# Designing a minibinder against a 3'-5' exonuclease domain

The surface our binder covers is largely made of loops, with neighbouring helices at its edges, and it is rich in arginines and other polar side chains. It belongs to a 3'-5' exonuclease domain-containing protein from leotiomyceta.

Target sequence: MTDPSPKIVDRTAAIGELVELLKDVPNNPPSIYVDLEGVNLCRHGSISIMQIFSLPQNEVYLIDVHTLGQEAFLHPSTSGHTLKGILEDERIHKAFFDVRNDSDALYAHFGVHLAGIQDLQLFELATRSGSRRFINGLSRCIQHDAGLTLFEARMWKDIKEDGRQLFAPERGGSYEVFNSRPLSETIIKYCAQDVRILPKLWAVYNGRLGWRGREKIEVATRDRINVCFQAGYTGVGRHMAQSPSGLA

Starting binder, 68 residues: MTIEDLMNGKFKDGEKGIFVYLMKSLKVSLSEFSSVDDFIEYLEHQVENSEGVLKEYAKKALAFLKSQ

This is the structural model for those sequences.
């Protein structure tokens, strides 16, 4: 049991309903936890799914960016708010894990200037006791820091592996499965599980941060978002593993 | 051994296959590394951050590089 099934958001009415839930939410802890899936997720590819976990509702929303296109971000709610507006509002905090390619893709394809971002990869980096030369990936942070029970970790790993069988090229899969509709149960579970875990990571890392760490994270996060304005950005390569110099 | 030696394929075919797999899977080029030591540190990090076949191949690459 017992995580509620994710809600698929594939119609503009559902976008409007979601935006009304997210437009005025608490920031401490952050209410909004975000991830993306797509084919070559950066300016050179496409966004297929945006996952949002909303802590107040305890719900995962899988936003069908592939089907909705621009309407996902620009459709106004009854109060006139948009998903783009929420993502750009510095006063509404959103947590991501490694925002670089997400920001690059959102800006390049939909003109979204992310603001109010808390990058949990940088939270982990700033609070880590060991070497800070390289950033850690989400899977490692979940396995080491999220406090999953043995059963939870097994289920998480099984769901993760089931998804990889479908999309990973080395397994004979294709990232194009994220564009297939209707979404399979395997892909739905894969997309939804990590954003549910992000609040646990936030709590662990936030509890270890001092004011200097917060200042450094704020600078590094702004730098990560601003890279999307550079013509030469690439979302692959050794540099992606490198820690920001201010946090190394 | 140098990064240039690796780029020129100065190793057995089986080891070549490991490096080809790693470069493709990790989406990096050998030319991005300043030295074999830099590459070793990167691969040690990848072992800690990867699973399955990728982790296995990273370990094999490390064993080869450290034996040189």
């Amino acid at each position: 049991m017992t995580d509620p099934s994710p809600k698929i958001v594939d119609r503009t009415a559902a976008i409007g309903e979601l935006v009304e839930l997210l437009k005025d939410v608490p920031n401490n802890p952050p209410s909004i936890y975000v991830d993306l899936e797509g084919v070559n997720l950066c300016r050179h590819g496409s966004i297929s799914i945006m996952q949002i976990f909303s802590l107040p509702q305890n719900e995962v929303y899988l936003i069908d960016v592939h089907t909705l296109g621009q309407e996902a971000f620009l459709h106004p709610s009854t109060s006139g708010h948009t998903l783009k507006g929420i993502l750009e509002d510095e006063r509404i905090h959103k947590a991501f894990f490694d925002v670089r390619n997400d920001s690059d893709a959102l800006y390049a394809h939909f003109g979204v200037h992310l603001a109010g971002i808390q990058d949990l990869q940088l939270f982990e980096l700033a609070t880590r006791s060991g070497s800070r030369r390289f950033i850690n990936g989400l899977s490692r942070c979940i396995q080491h820091d999220a406090g999953l029970t043995l059963f939870e970790a097994r289920m998480w790993k099984d769901i993760k592996e089931d998804g990889r069988q479908l999309f990973a090229p080395e397994r004979g899969g294709s990232y194009e499965v994220f564009n297939s509709r209707p979404l399979s149960e395997t892909i739905i579970k894969y997309c939804a599980q990590d954003v549910r875990i992000l609040p646990k990571l936030w709590a662990v890392y936030n509890g270890r941060l001092g004011w200097r760490g917060r200042e450094k994270i704020e600078v590094a996060t702004r730098d990560r978002i601003n890279v999307c304005f550079q013509a030469g950005y690439t979302g692959v390569g050794r540099h992606m593993a490198q820690s920001p110099s201010g946090l190394a | 051994m140098t990064i240039e030696d690796l780029m020129n394929g100065k190793f057995k075919d089986g080891e070549k296959g490991i490096f080809v797999y790693l470069m493709k899977s990790l989406k990096v080029s050998l030319s991005e590394f300043s030295s074999v030591d830099d590459f070793i540190e990167y691969l040690e990090h990848q072992v800690e951050n990867s699973e399955g076949v990728l982790k296995e191949y990273a370990k094999k690459a490390l064993a080869f590089l450290k034996s040189q």

At the outset, binder loop residues K27, V28, E32 and F33 lie along target V236, G237 and R238. The binder's third helix presents D38, E41, Y42, H45 and N49, mainly to the target stretch from R133 to R140. Just beyond that helix, binder E51 reaches target Q143.

Every structure here, and every verdict on whether binding rises or falls, comes from computation rather than measurement. Each step mutates the working design, the best so far, and its mutations are carried forward only if predicted binding improves.

## Step 1: E32Q

After E32Q, predicted affinity for the target is much lower. Binder E32 rests against target R238 and hydrogen-bonds to its backbone, whereas the glutamine variant cannot be placed reliably on the target. Glutamine keeps the shape but removes the charge, suggesting that an acid matters beside this arginine.

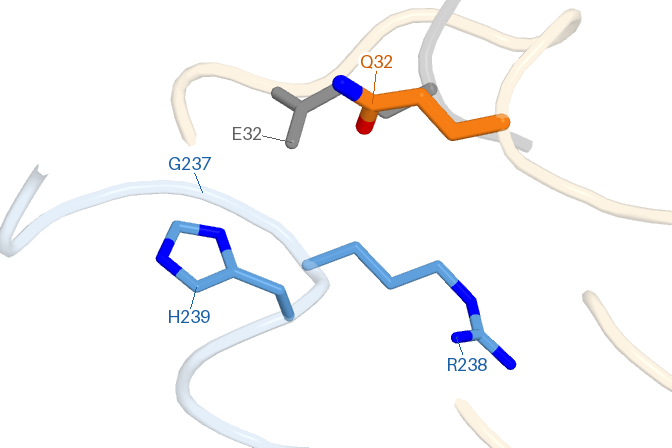
E32Q beside target G237, R238 and H239, with the old side chain gray, the new one orange and target residues blue. Throughout, dashed lines are the polar contacts of just the one model drawn; only those that persist from model to model count as bonds in the text.

## Step 2: F33Y and Y42P

Think of F33Y with Y42P as a major downgrade to predicted binding. Both original rings lean on target R238, and binder Y42 also touches target F134 and A241. No dependable binding mode remains. Proline removes a ring and probably disrupts helix 3, but we cannot separate its effect from that of the added hydroxyl at 33.

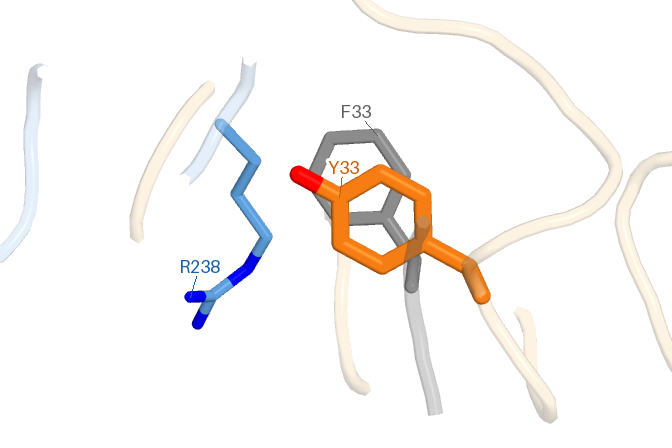
F33Y near target R238, with the variant laid onto the earlier design's pose.

## Step 3: E48D and E51Y

If you make E48D and E51Y, predicted binding goes up. Either acid at binder position 48, in helix 3, only grazes target R140. Binder E51 hydrogen-bonds to target Q143 but sits near the like-charged target E161; tyrosine instead lies against target S139, R140 and Q143. Less repulsion and more packing could explain the gain, though neither mutation is tested alone. Both enter the working design.

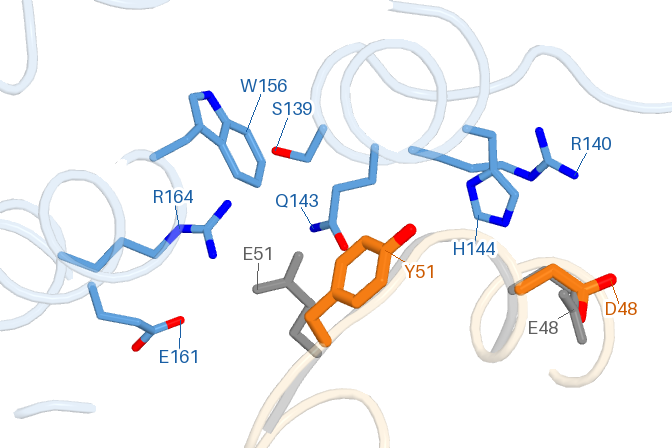
E51Y and E48D with target S139, R140, Q143, H144, W156, E161 and R164.

## Step 4: S25G

After S25G, modelled affinity drops sharply. Binder S25, in helix 2, sits against target E170, while glycine makes no lasting contact. Binder Y21, K24 and K27 also lose packing on target E170, P169 and V236, respectively, although binder G52 gains a backbone hydrogen bond to E170. Glycine has no side chain and favors flexibility, so it may loosen this whole edge.

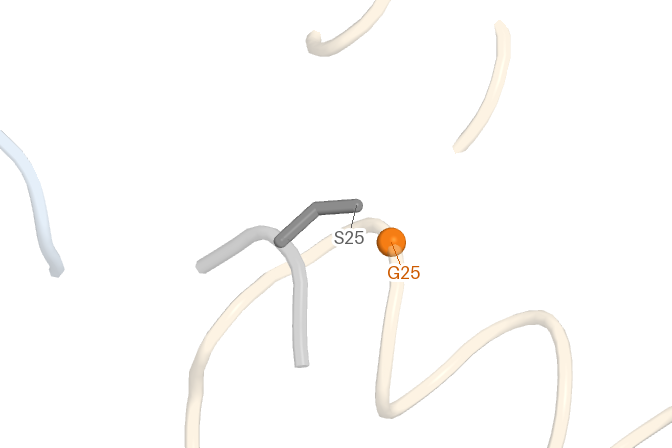
S25G, with the old binder laid onto the new pose and no target residue close enough to draw.

## Step 5: N49Q

Think of N49Q as an upgrade to predicted binding. Both amides, in helix 3, hydrogen-bond to target N136 and the G137 backbone, and pack against N136 and R140.

The differences lie elsewhere. Binder Y21 and K27 gain hydrogen bonds to target R171 and Y175, respectively, and binder D48 settles against target R140, while binder Y51 gives up its packing on target S139, R140 and Q143. The longer side chain may let the binder seat differently while keeping the same local bonds. Q49 joins D48 and Y51 in the working design.

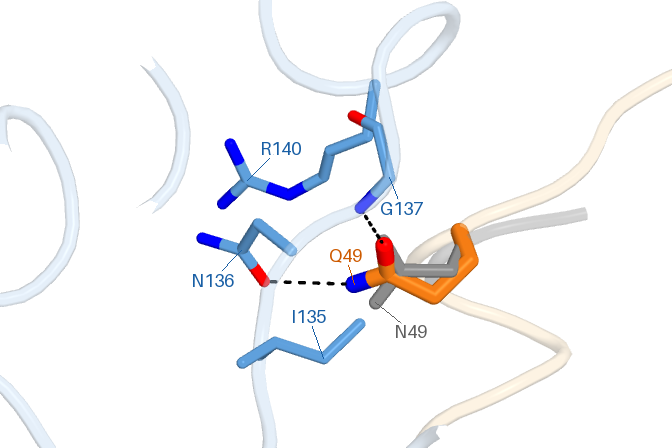
N49Q with target I135, N136, G137 and R140.

## Step 6: E32S

If you make E32S, expected binding falls steeply. Serine still touches target R238, but loses glutamate's hydrogen bond to that backbone and its packing on target G237. The bond from binder Y21 to target R171 also disappears. As in step 1, a neutral side chain seems a poor replacement for the acid.

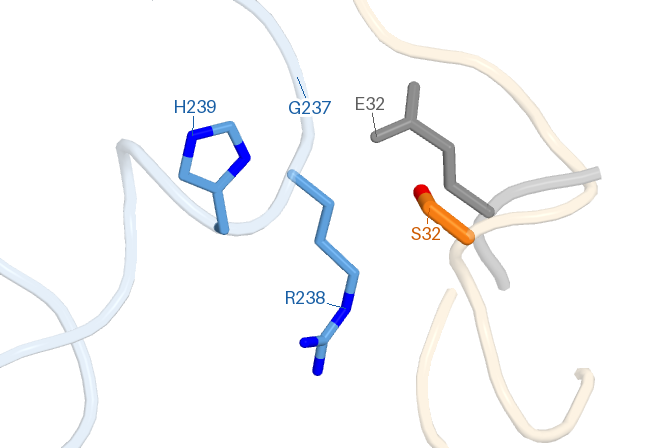
E32S beside target G237, R238 and H239.

## Step 7: S25I

After S25I, predicted affinity is lower. In the working design, binder S25 now hydrogen-bonds to target E170; isoleucine can only pack against it. Binder Y21 and K24 lose contact with E170, and the Y21 bond to target R171 goes, although binder Y42 gains packing on target F134. Together with glycine, this suggests that a small hydroxyl-bearing side chain suits the target's carboxylate.

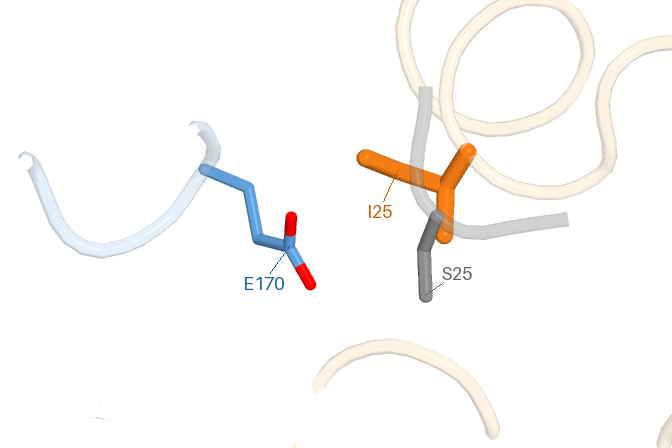
S25I next to target E170.

## Step 8: K27Y

Think of K27Y as a large downgrade in computed binding. Tyrosine preserves the loop's packing on target V236 and its backbone hydrogen bond with target G237, but loses lysine's bond to target Y175. Binder Y21, K24 and S25 also lose interactions with target E170 or R171. A rigid ring apparently cannot stand in for a flexible, amine-tipped chain here.

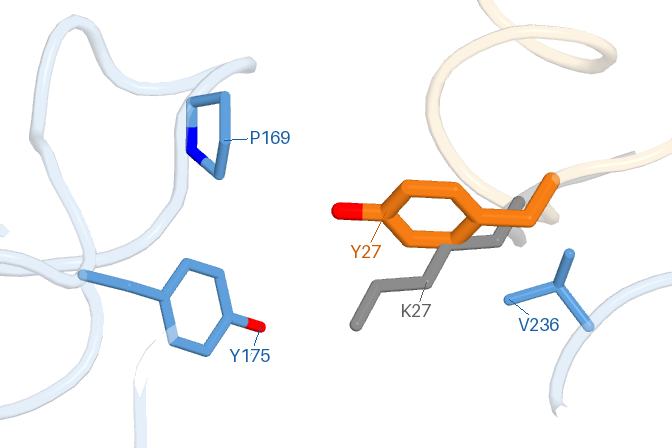
K27Y with target P169, Y175 and V236.

## Step 9: D48L

If you make D48L, predicted binding goes down. Binder D48 now packs against target R140 and forms a salt bridge with it, whereas leucine offers only a hydrogen bond through its backbone. Binder Y21 and Y51 also lose contact with target R171 and W156, respectively. The missing charge pair is a plausible cause.

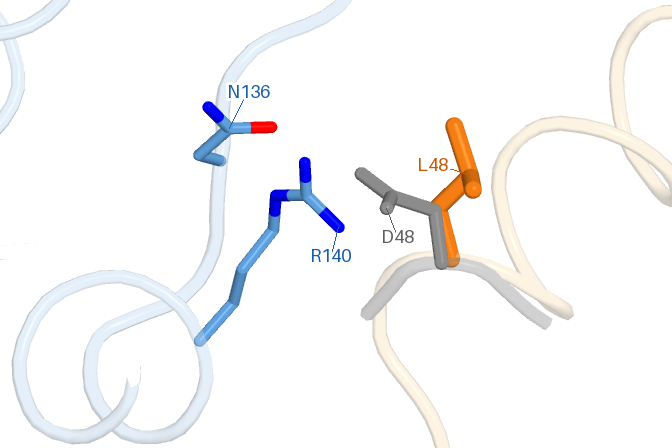
D48L with target N136 and R140.

## Step 10: E32M and Y51I

After E32M and Y51I, expected affinity is far lower. In the working design, binder E32 holds target G237 and R238, while binder Y51 lies against target W156, K157 and E161 and hydrogen-bonds to E161. The variant has no convincing bound arrangement. Both replacements remove polar groups, and either or both could be responsible.

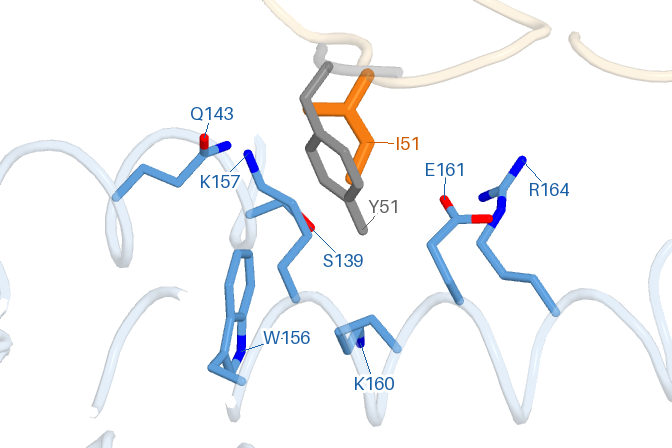
Y51I with target S139, Q143, W156, K157, K160, E161 and R164.

## Step 11: E41P and D48R

Think of E41P with D48R as a severe setback for predicted binding. Binder E41 forms a salt bridge with target R133 and packs on R133 and F134; proline keeps only the R133 packing. Arginine at 48 trades the salt bridge with target R140 for a backbone hydrogen bond. Binder D38 also loses its bridge to R133, and binder Q49 lets go of target N136. Helix distortion and charge repulsion are both plausible, and this pair cannot distinguish them.

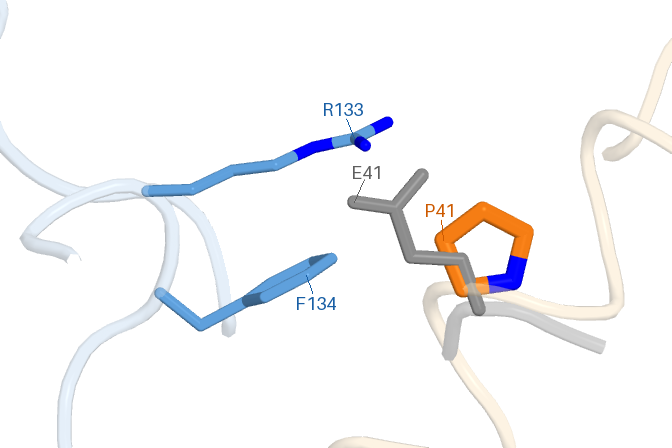
E41P with target R133 and F134.

## Step 12: F33D

If you make F33D, modelled binding falls a long way. Binder F33 rests on target R238, and with aspartate the complex no longer has a well-defined geometry. An acid near an arginine sounds attractive, but this position seems to need the ring, perhaps to support the binder's own loop as well.

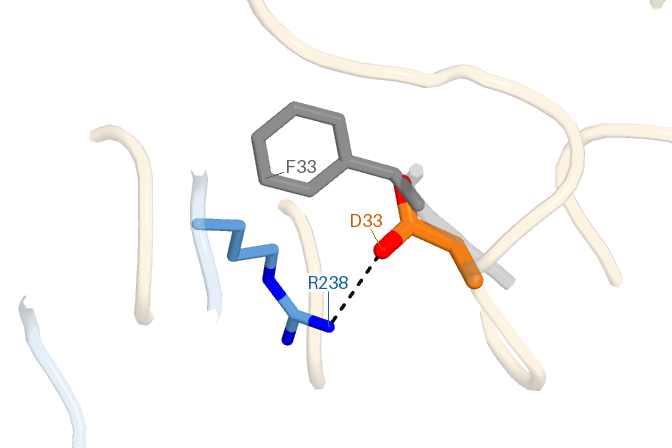
F33D near target R238.

## Step 13: E32Q

After E32Q, now tried in the improved working design, predicted affinity is again much lower. Glutamine keeps the hydrogen bond to the target R238 backbone but loses packing on G237 and R238, and binder Y21 loses its bond to target R171. The backbone bond alone appears insufficient, which again points to charge.

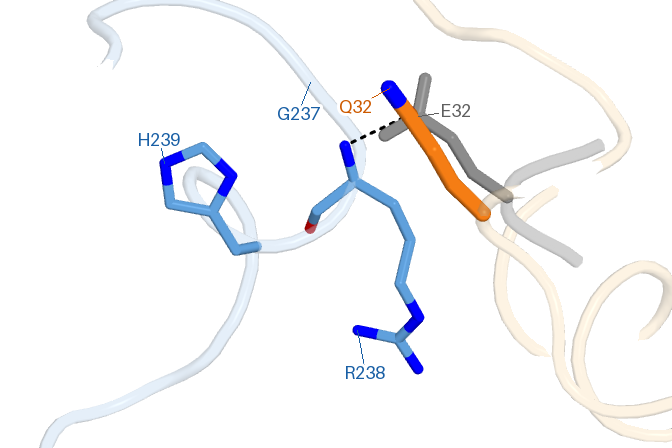
E32Q with target G237, R238 and H239.

## Step 14: Y42S and Q49H

Think of Y42S with Q49H as a substantial downgrade to expected binding. Binder Y42 leans on target R238, and binder Q49 bonds to target N136 and G137. The variant's position on the target is uncertain. Serine removes a broad packing surface and histidine changes the hydrogen-bonding geometry, so we cannot assign the loss to just one.

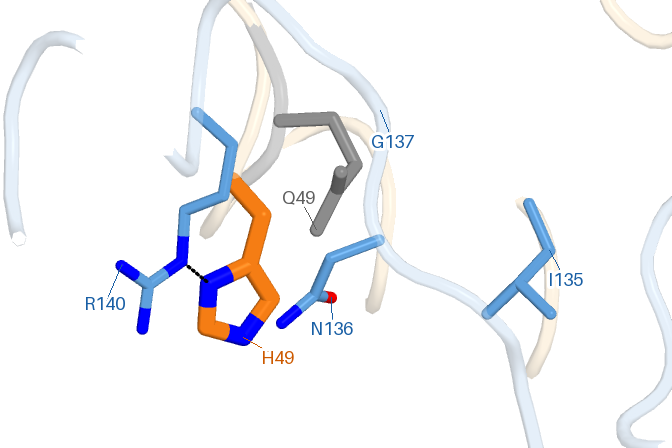
Q49H with target I135, N136, G137 and R140.

## Step 15: Q49F

If you make Q49F, predicted binding drops heavily. Phenylalanine cannot supply glutamine's hydrogen bonds to target N136 and the G137 backbone, and no trustworthy placement emerges. Since asparagine and glutamine both make those bonds, this polar site seems to prefer an amide to a bulky ring.

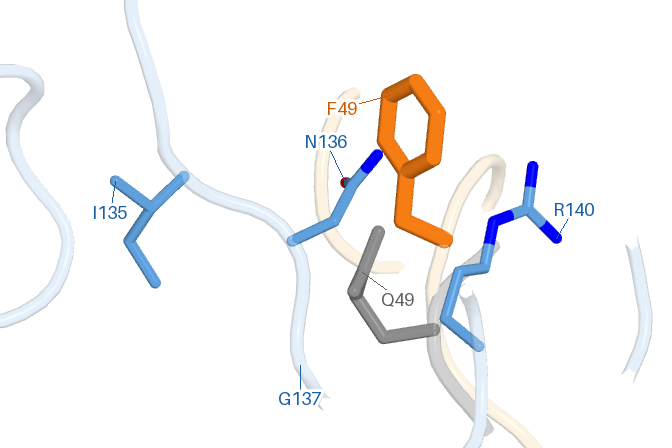
Q49F with target I135, N136, G137 and R140.

## Step 16: E32D

After E32D, predicted affinity is higher. Aspartate keeps the negative charge, the packing on target R238 and the hydrogen bond to its backbone, while giving up packing on target G237. Binder Y51 gains contact with target Q143, and binder E41 loses contact with target F134. Retaining the acid fits the earlier results, but these contacts do not explain why the shorter one does better. D32 enters the working design.

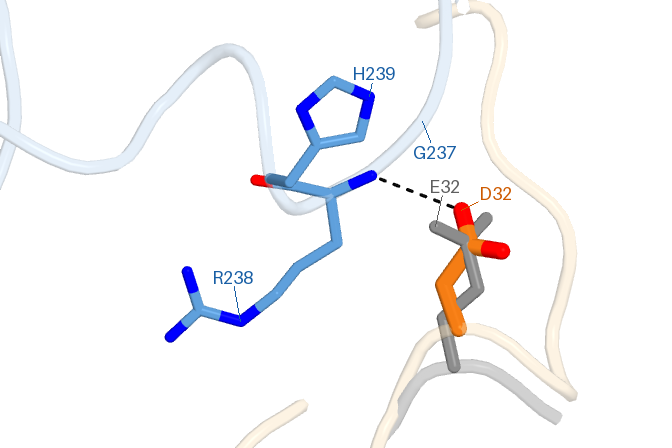
E32D beside target G237, R238 and H239.

## What this target wants from a binder

The best design overall carries E32D, E48D, N49Q and E51Y. It is predicted to bind far better than the starting binder, with a confidently modelled interface.

Final sequence: MTIEDLMNGKFKDGEKGIFVYLMKSLKVSLSDFSSVDDFIEYLEHQVDQSYGVLKEYAKKALAFLKSQ

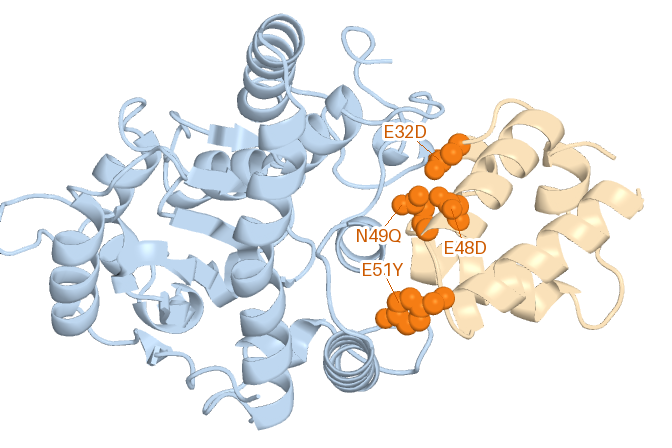
The final complex, with the target pale blue, the binder pale orange and side chains that differ from the start shown as orange spheres.

The predictions favor acids facing the target's arginines: aspartate at binder position 32 beside R238, and at 48 opposite R140. Binder D38 and E41 add salt bridges to target R133, with D38 also reaching R238, although neither is tested alone.

They also favor specific hydrogen-bonding side chains: serine at binder position 25 for target E170, lysine at 27 for Y175, and glutamine at 49 for N136 and G137. Phenylalanine at 33 supplies a ring against target R238. Tyrosine at 51 spans target Q143, W156, K157, E161 and R164, and tyrosine at 42 ends up against A241, though both are only ever changed alongside another position.

The models argue against removing the charge at binder position 32 or 48, losing the hydroxyl at 25, putting an acid at 33, or placing a bulky ring at 27 or 49. Prolines in helix 3 are also suspect, with the caveat that each comes paired with a second mutation.